Engineer: The target is a transcription regulator from Lactococcus lactis subsp. cremoris.

Its sequence: MGIEMTKDTKEIIVRSRLNIASENGKINIEEIAKRSHITRTTITNNFKNGVPSIVEYIYLNIVDEVNQQLLLYNCEEVSLEILADIMLPILWKHKAEAHIIYSSQLPFRLIKTISD

The starting minibinder: SILLLVLYEIMMLIAKGSFDGKDLKKFKENLKEAKKELSPEERKIVKKKAKRILKRAEKFLEEQDDPNLSKEKIIEQIREIKKIVERVLN

Co-folded model of the target and the binder:
């Protein structure tokens, strides 16, 4: 499927980005292309602004996962204890991703988005 | 609110992996500032709720099967955050 192939390509690129970060390696499109075996052009077609777009994609996937769990709660009001019960497992599962986007104040943005 | 400060602190700890003294000092300062808006009775209630959130986070992390040492350091620092909450909101 076209959508599945595109998602698989994005996930391969994200995994390569994470692996480079775990090794404290140089982060750029050339190194990601080398590691992923995906051309630089294909990476930029999937992520228009390069590495920043990859980080944003990672962040938005975490936000989406939090929102999906909140919908399952079927509550008019979510206490901070319930919010903690949802966000902690998701952040723990994605702690490597969270570390990469640490400087973007991810936890604060998630809390603010949800409180709105 | 103080409960949002506590939740934010836990989530940043997970994202960063560990806090240094500057991180904890900033949390303590933010907590001292936030408590000024609370009556003594409100401080007592908020302290109880903050400790409950921190206990839930500690229990969650204790239950994780994590083969590296990052979980233990995070749990230790959740306990440090608990101590700061107890001192500041006492």
């Amino acid at each position: 499927m076209g959508i599945e192939m595109t998602k698989d390509t994005k996930e391969i690129i994200v995994r390569s980005r994470l692996n480079i970060a775990s090794e404290n390696g140089k982060i750029n499109i050339e190194e990601i292309a080398k590691r992923s075996h995906i051309t630089r052009t294909t990476i930029t077609n999937n992520f228009k602004n390069g590495v920043p777009s990859i980080v944003e994609y990672i962040y938005l996937n975490i936000v989406d996962e939090v929102n999906q769990q909140l919908l399952l709660y079927n509550c008019e009001e979510v206490s901070l204890e319930i919010l903690a019960d949802i966000m902690l497992p998701i952040l723990w599962k994605h702690k490597a991703e969270a570390h990469i986007i640490y400087s973007s104040q991810l936890p604060f943005r998630l809390i603010k988005t949800i409180s709105d | 609110s103080i409960l949002l400060l506590v939740l934010y602190e836990i989530m940043m700890l997970i994202a960063k992996g560990s806090f240094d003294g500057k991180d904890l000092k900033k949390f303590k300062e933010n907590l001292k500032e936030a408590k000024k808006e609370l009556s003594p009775e409100e401080r007592k209630i908020v302290k109880k709720k903050a400790k409950r959130i921190l206990k839930r986070a500690e229990k969650f992390l204790e239950e994780q099967d994590d083969p590296n040492l990052s979980k233990e350091k995070i749990i230790e620092q959740i306990r440090e955050i608990k101590k700061i909450v107890e001192r500041v909101l006492n």

Analyst: All structures and binding effects here are computed, not measured.

Engineer: I'm worried that L7A+I14R in the binder might wreck binding. Should I be?

Analyst: Yes, predicted binding is far worse, so the start remains our reference, the design to beat. In the binder's first helix, L7 packs against target L83, A84 and I111, and I14 against L91 and W92. The variant has no reliable pose. It plausibly suffers from shrinking one hydrophobic side chain and replacing another with a charged one.

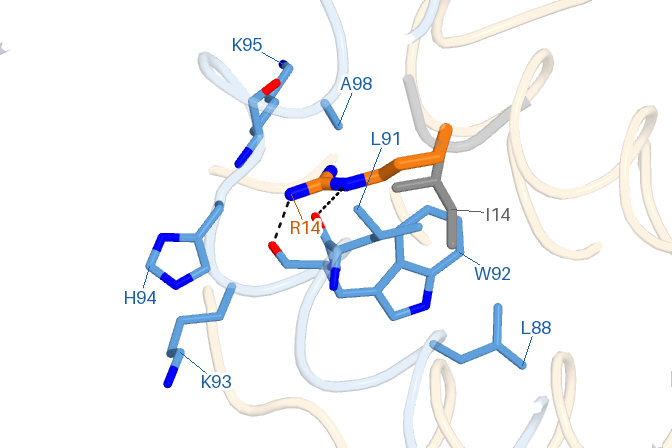
I14R near target L91, W92 and K95, with the old side chain gray, the new one orange and target residues blue. Dashes in these pictures mark polar contacts in a single prediction; the discussion ignores those that don't recur across predictions.

Engineer: L3P+K49R+I53L: keep or toss, binding-wise?

Analyst: Keep; predicted binding improves, and this becomes the reference. In binder helix 3, K49 only grazes target E81, whereas R49 forms a salt bridge with it, and binder R52 loses its own. L53 sits more lightly on E81 than I53, and P3 in helix 1 more lightly on target L80 than L3. Elsewhere, binder I10 gains packing with target L88, and binder K16 a hydrogen bond to Y102. No single mutation can take the credit.

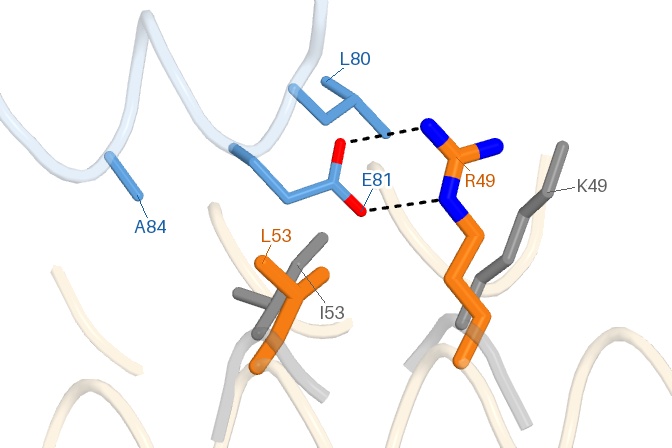
I53L and K49R beside target L80, E81 and A84.

Engineer: Is complex formation favoured or disfavoured by M11F+M12R?

Analyst: Neither; the prediction is about the same, so the reference stays. In helix 1, M11 contacts target M87, L91 and I111; the F11 ring gives up I111 but adds L83, A84 and L88. R12 keeps methionine's contact with target Y102 but not P107. The packing of binder I10 and K16's hydrogen bond to Y102 also go, perhaps offsetting the ring's gains.

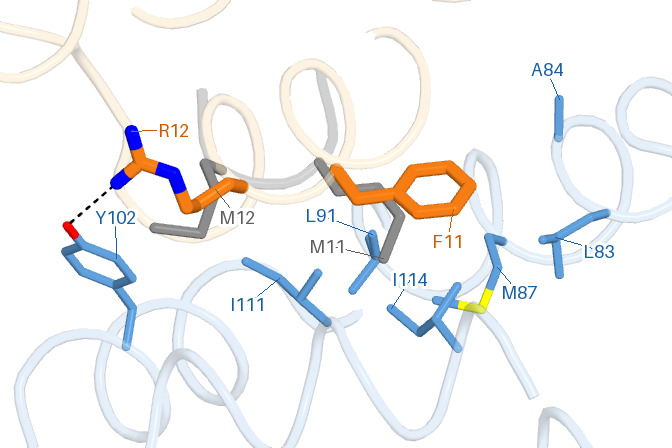
M11F and M12R with target L83, M87, L91 and Y102.

Engineer: Is A15M+A57R likely to hurt the interaction?

Analyst: Yes, it is predicted to hurt badly, and we drop it. A15 in helix 1 sits against target A98, with a backbone hydrogen bond to H99, while A57 in helix 3 skims L88. No dependable complex emerges with the replacements, which may be too long for these spaces.

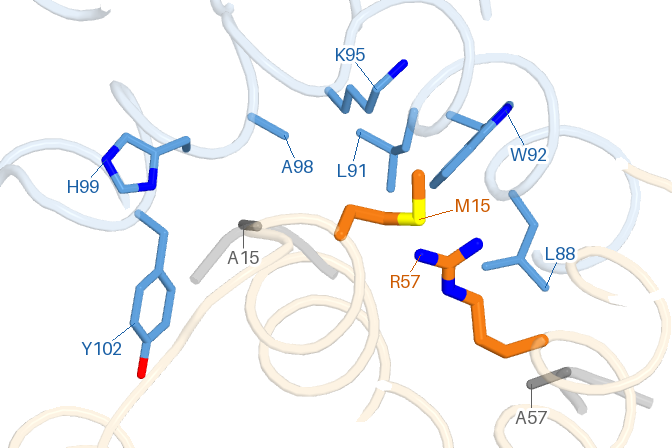
A15M and A57R with target L88, W92, A98 and H99.

Engineer: Should I worry about M11F+I14V+L69P?

Analyst: No, this step leaves predicted binding about level, and the reference holds. F11 again spreads across the target's hydrophobic patch, but the shorter V14 keeps only L91 and lets go of W92. Binder loop position 69 has no lasting contact either way. Binder D66 gains a salt bridge to target K95 while binder I10 and I74 lose packing, so the changes may cancel.

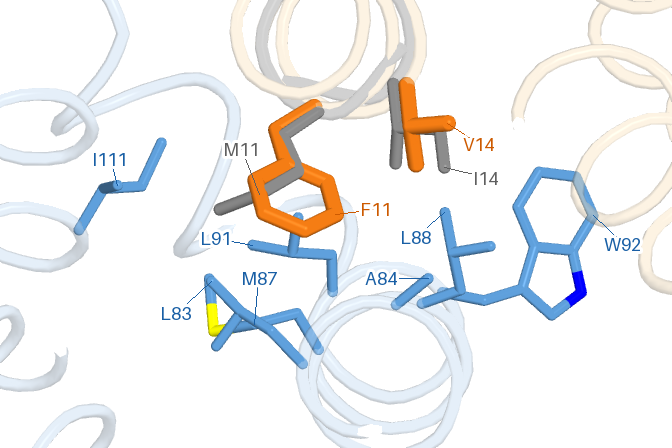
M11F and I14V with target M87, L88, L91 and W92.

Engineer: Keep or toss L4V+A15Y+D66F?

Analyst: Toss; modelled binding is much worse. In the reference, binder L4 rests on target L80 and I111, A15 on A98, and loop residue D66 on W92. The variant cannot be placed with confidence. Crowding from a tyrosine ring at position 15 is one possible cause, though the other mutations could contribute.

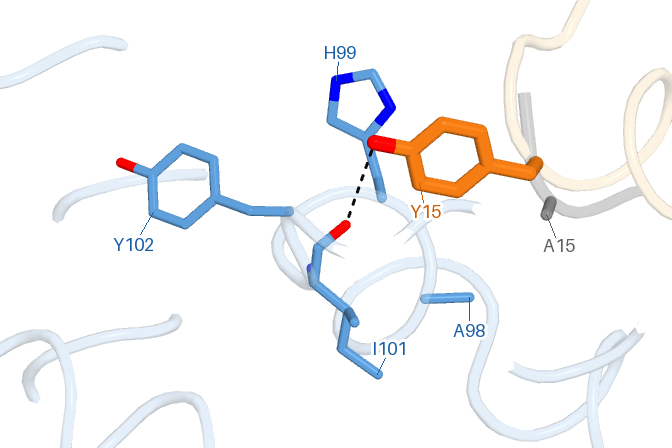
A15Y beside target A98, H99, I101 and Y102.

Engineer: Does M11F+M12R+K16M favour or disfavour the complex?

Analyst: It is predicted to favour it, and this is the new reference. In helix 1, M16 trades lysine's hydrogen bonds with target H99 and Y102 for packing against both. R12 also lies on Y102, and binder F11 and A15 now reach it. Since M11F+M12R alone is neutral, K16M makes the difference in this combination, probably because an uncharged, flexible side chain fits well against those rings.

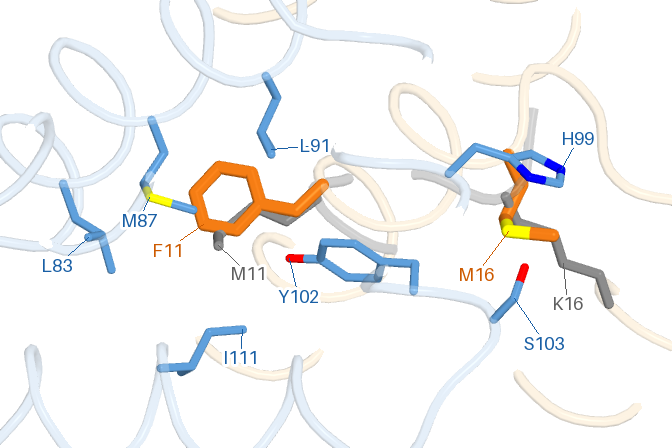
M11F and K16M with target M87, L91, H99 and Y102.

Engineer: Would I10Y+R49K+R56N hurt the interaction?

Analyst: Yes, expected binding is weaker, so we leave it behind. In helix 3, R49 and R56 form salt bridges with target E81 and D85 respectively, while neither K49 nor N56 holds a steady contact. Y10 in helix 1 packs more fully against target L88 than I10 does, but apparently cannot make up for leaving those acids without their arginines.

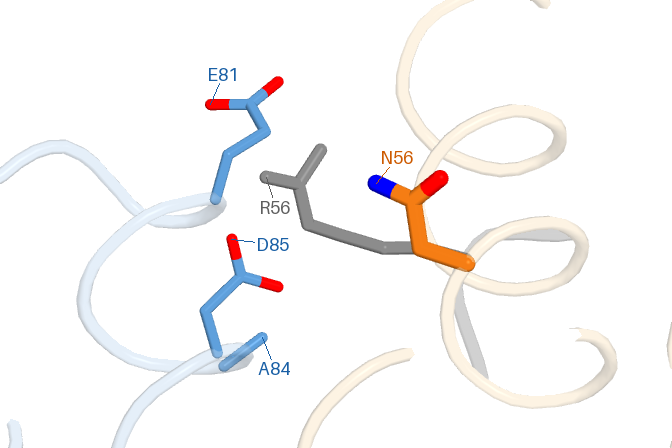
R56N near target E81, A84 and D85.

Engineer: I'm concerned F11I+F60Q+I74R might spoil binding. Does it?

Analyst: Binding is predicted to worsen, and the reference stands. The pose shifts, and I11 meets target L80, A84 and I111 but loses much of the ring's footprint, including M87, L88 and L91. In helix 3, F60 covers target L88, P89 and W92; Q60 keeps W92 and hydrogen-bonds to the backbone of D85. In helix 4, I74 just brushes W92, whereas R74 brings a positive charge near target K95. Lost packing and repulsion could both matter.

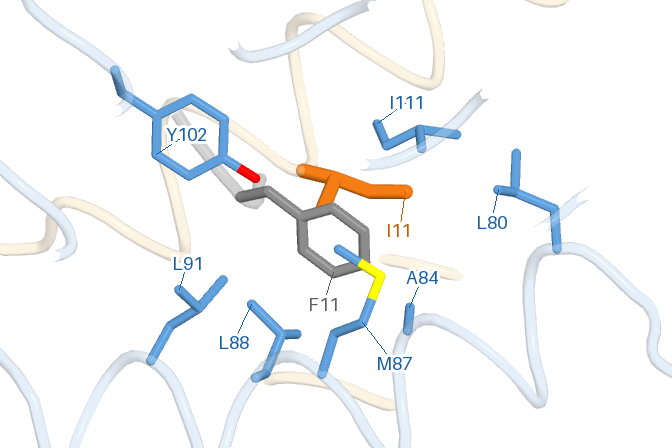
F11I among target L80, A84, M87, L91 and I111.

Engineer: F11Y+F60Y+S70W: keep or toss?

Analyst: Toss; computed binding falls sharply. Binder F11 and F60 both lie on largely nonpolar target surfaces, and S70 in helix 4 grazes target W92. The variant gives no trustworthy pose. Burying tyrosine hydroxyls without partners may be costly, or the new tryptophan may be too bulky.

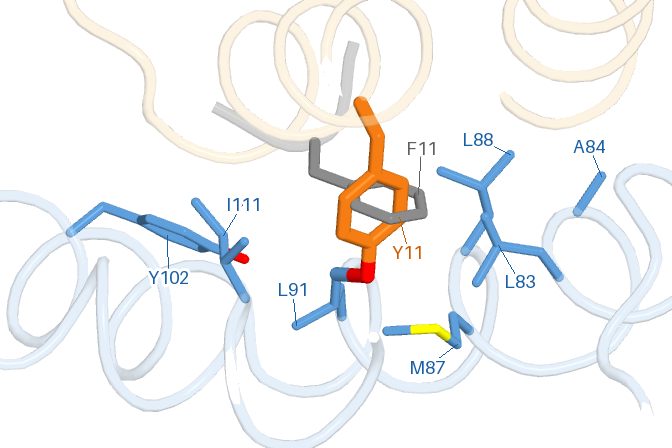
F11Y among target L83, M87, L88, L91 and Y102.

Engineer: Is the complex favoured or disfavoured by R12D+A15M+L61R?

Analyst: Strongly disfavoured in the prediction, so nothing carries forward. In the reference, binder R12 touches target Y102, A15 touches A98 and Y102, and L61 in helix 3 packs against W92. The new contacts are too uncertain to read. Position 15 is again enlarged, but reversing the charge at 12 or adding one at 61 could also be responsible.

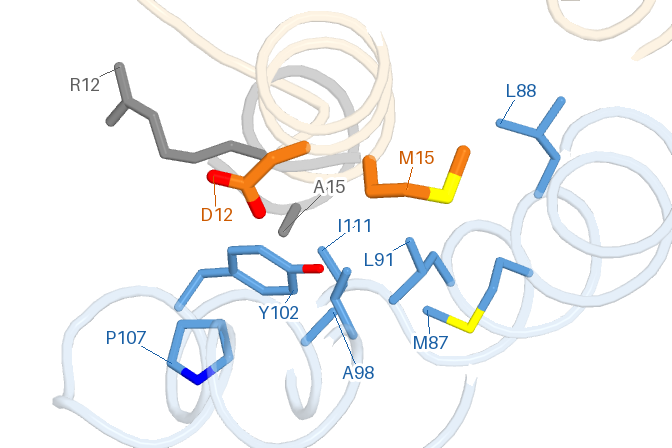
A15M and R12D laid onto the reference pose, with target L91, A98, Y102 and P107.

Engineer: Is D20S+A34M likely to do any harm?

Analyst: No, the modelled interaction is about the same, and we stay with the reference. Binder position 20 is in a loop and 34 in helix 2. Neither engages the target steadily before or after, which fits the result.

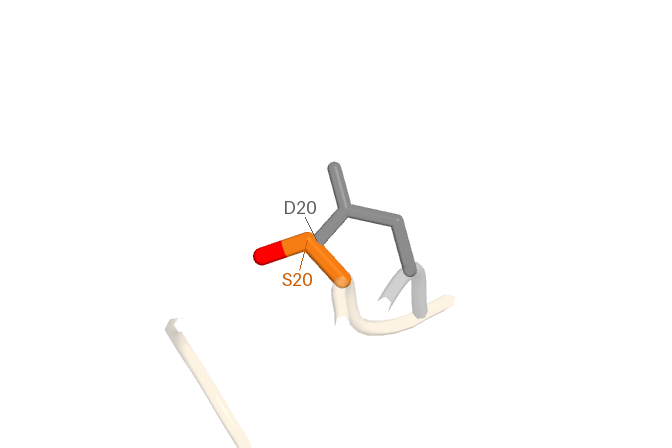
D20S, with no target residue close enough to draw.

Engineer: Should I be nervous about E9Q+P67D?

Analyst: No, predicted binding hardly moves, so the reference is unchanged. Position 9 in helix 1 and loop position 67 have no persistent target contact in either form. Elsewhere, binder L53 picks up target E81 and binder F11 loses I111, with little apparent net effect.

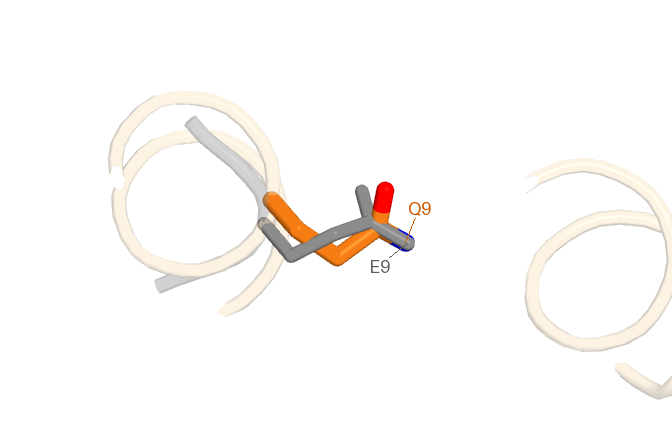
E9Q, with no target residue near enough to show.

Engineer: Do we keep or toss L7M+R56Q+Q64M?

Analyst: Toss; expected binding is far poorer. Binder L7 lies on target L80, L83 and A84, R56 pairs with D85, and loop residue Q64 rests on W92. No convincing pose remains. Glutamine cannot keep the salt bridge, which may be part of the cost, but this step disturbs several parts of the interface together.

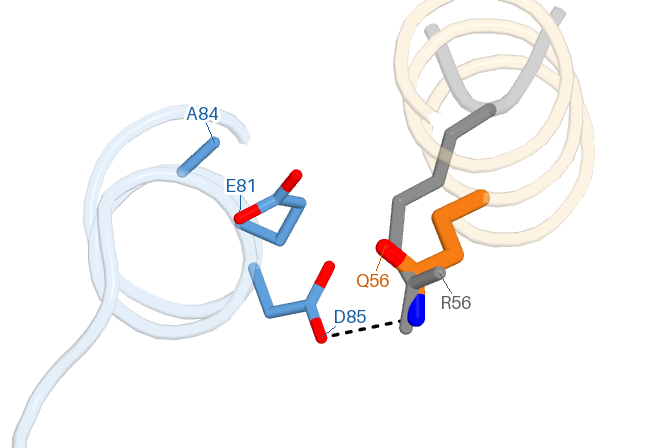
R56Q near target E81, A84 and D85.

Engineer: Does P3L+A15N+Q64L favour complex formation or disfavour it?

Analyst: It is predicted to disfavour it heavily, and we discard it. Binder L3 regains packing on target L80, and L64 contacts W92 as Q64 does. N15 keeps target A98 but loses Y102, while binder L7 leaves L80 and L83 for I111. A larger, polar residue at 15 may unseat helix 1, though these contacts don't fully explain so large a drop.

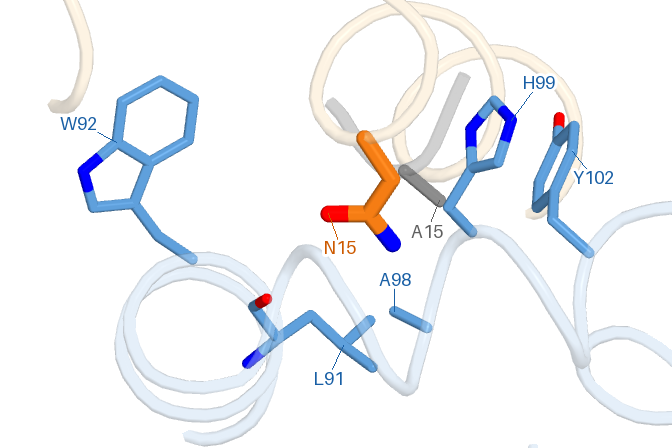
A15N beside target A98, H99 and Y102.

Engineer: Is I14V+P67D likely to weaken the interaction?

Analyst: No, it is computed to stay about the same, and the reference remains. Binder I14 packs against target L91, whereas V14 only skims L88, L91 and W92. Position 67 still makes no steady contact, and binder K71 loses W92. As before, a slightly smaller hydrophobic residue seems tolerated at 14.

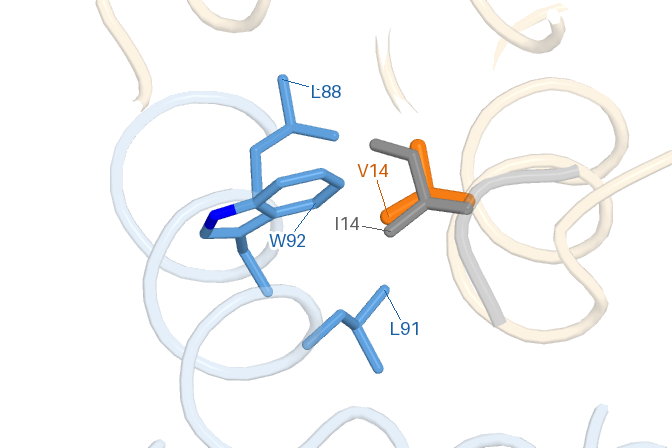
I14V with target L88, L91 and W92.

Engineer: I'm worried about what L61E+Q64V+S70A does to binding. Should I be?

Analyst: Yes, a large loss is predicted, so we set it aside. Binder L61 and Q64 both press against target W92, with S70 at its fringe. The variant has no well-defined bound position. A carboxylate would be a poor substitute for leucine against that ring, although this step doesn't isolate L61E.

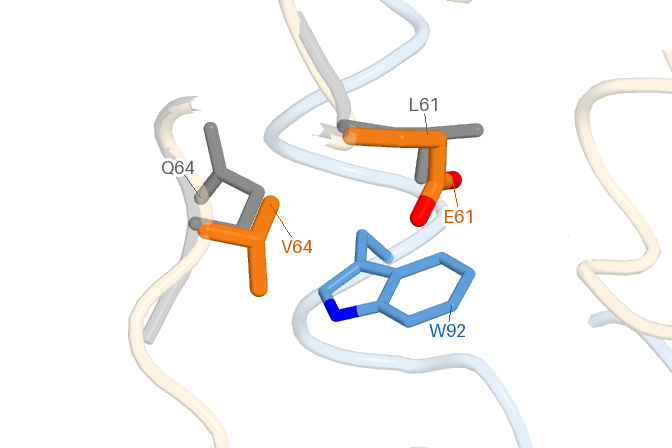
L61E and Q64V around target W92.

Engineer: L4T+D23E: keep or toss?

Analyst: Keep; predicted binding improves, making this the reference. Near the start of helix 1, L4 lightly touches target L80 and I111, and T4 instead brushes L80 and D116. Binder S1 gains a hydrogen bond to D116, and binder R49 one to its backbone. Binder Y8 moves onto target L83, and both Y8 and F11 leave I111. Position 23 in helix 2 has no steady contact either way, so the small, polar threonine is the likelier cause, though it isn't tried alone.

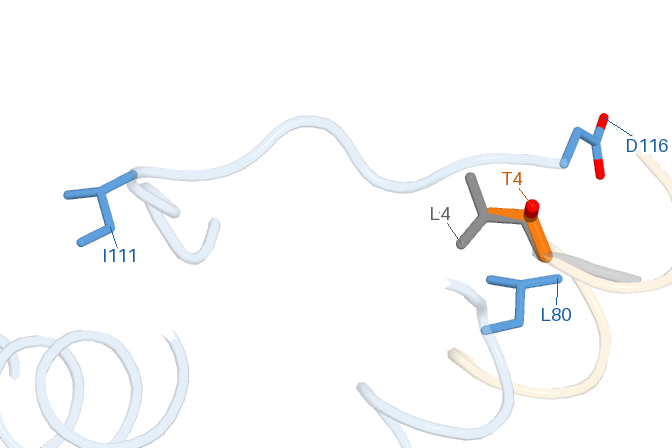
L4T with target L80, I111 and D116.

Engineer: Which design comes out best overall?

Analyst: That one, carrying L3P+L4T+M11F+M12R+K16M+D23E+K49R+I53L. It is predicted to bind far better than the start, with a confidently modelled interface.

Its sequence: SIPTLVLYEIFRLIAMGSFDGKELKKFKENLKEAKKELSPEERKIVKKRAKRLLKRAEKFLEEQDDPNLSKEKIIEQIREIKKIVERVLN

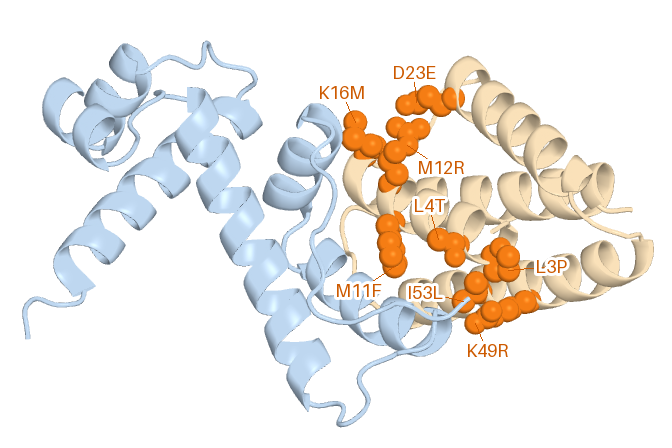
The whole final complex, with the target pale blue, the binder pale orange and side chains that differ from the start as orange spheres.

Engineer: So what does this target want from a binder?

Analyst: The predictions favour a hydrophobic face on helix 1, with binder L7, F11 and I14 covering target L80, L83, A84, M87, L88 and L91. Methionine or phenylalanine suits position 11, and isoleucine or valine suits 14. Next to them, they favour a small alanine at 15 and, alongside F11 and R12, methionine at 16 against target H99 and Y102.

At the acidic edge, they favour binder arginines at 49 and 56 for target E81 and D85, and a polar N-terminal end, with S1 and T4 near target D116. Target W92 is best left surrounded by binder F60 and L61, supported by Q64, D66 and K71.

The warnings are inferences, since the mutations come in groups. Every step that enlarges binder A15, puts a charge at 14 or 61, or replaces L7 or Q64 is predicted to bind far worse. Steps that remove the arginine salt bridges, put isoleucine or tyrosine at 11, or make position 60 more polar also lose ground. Steps confined to positions off the interface, such as 9, 20, 34 and 67, leave predicted binding about where it is.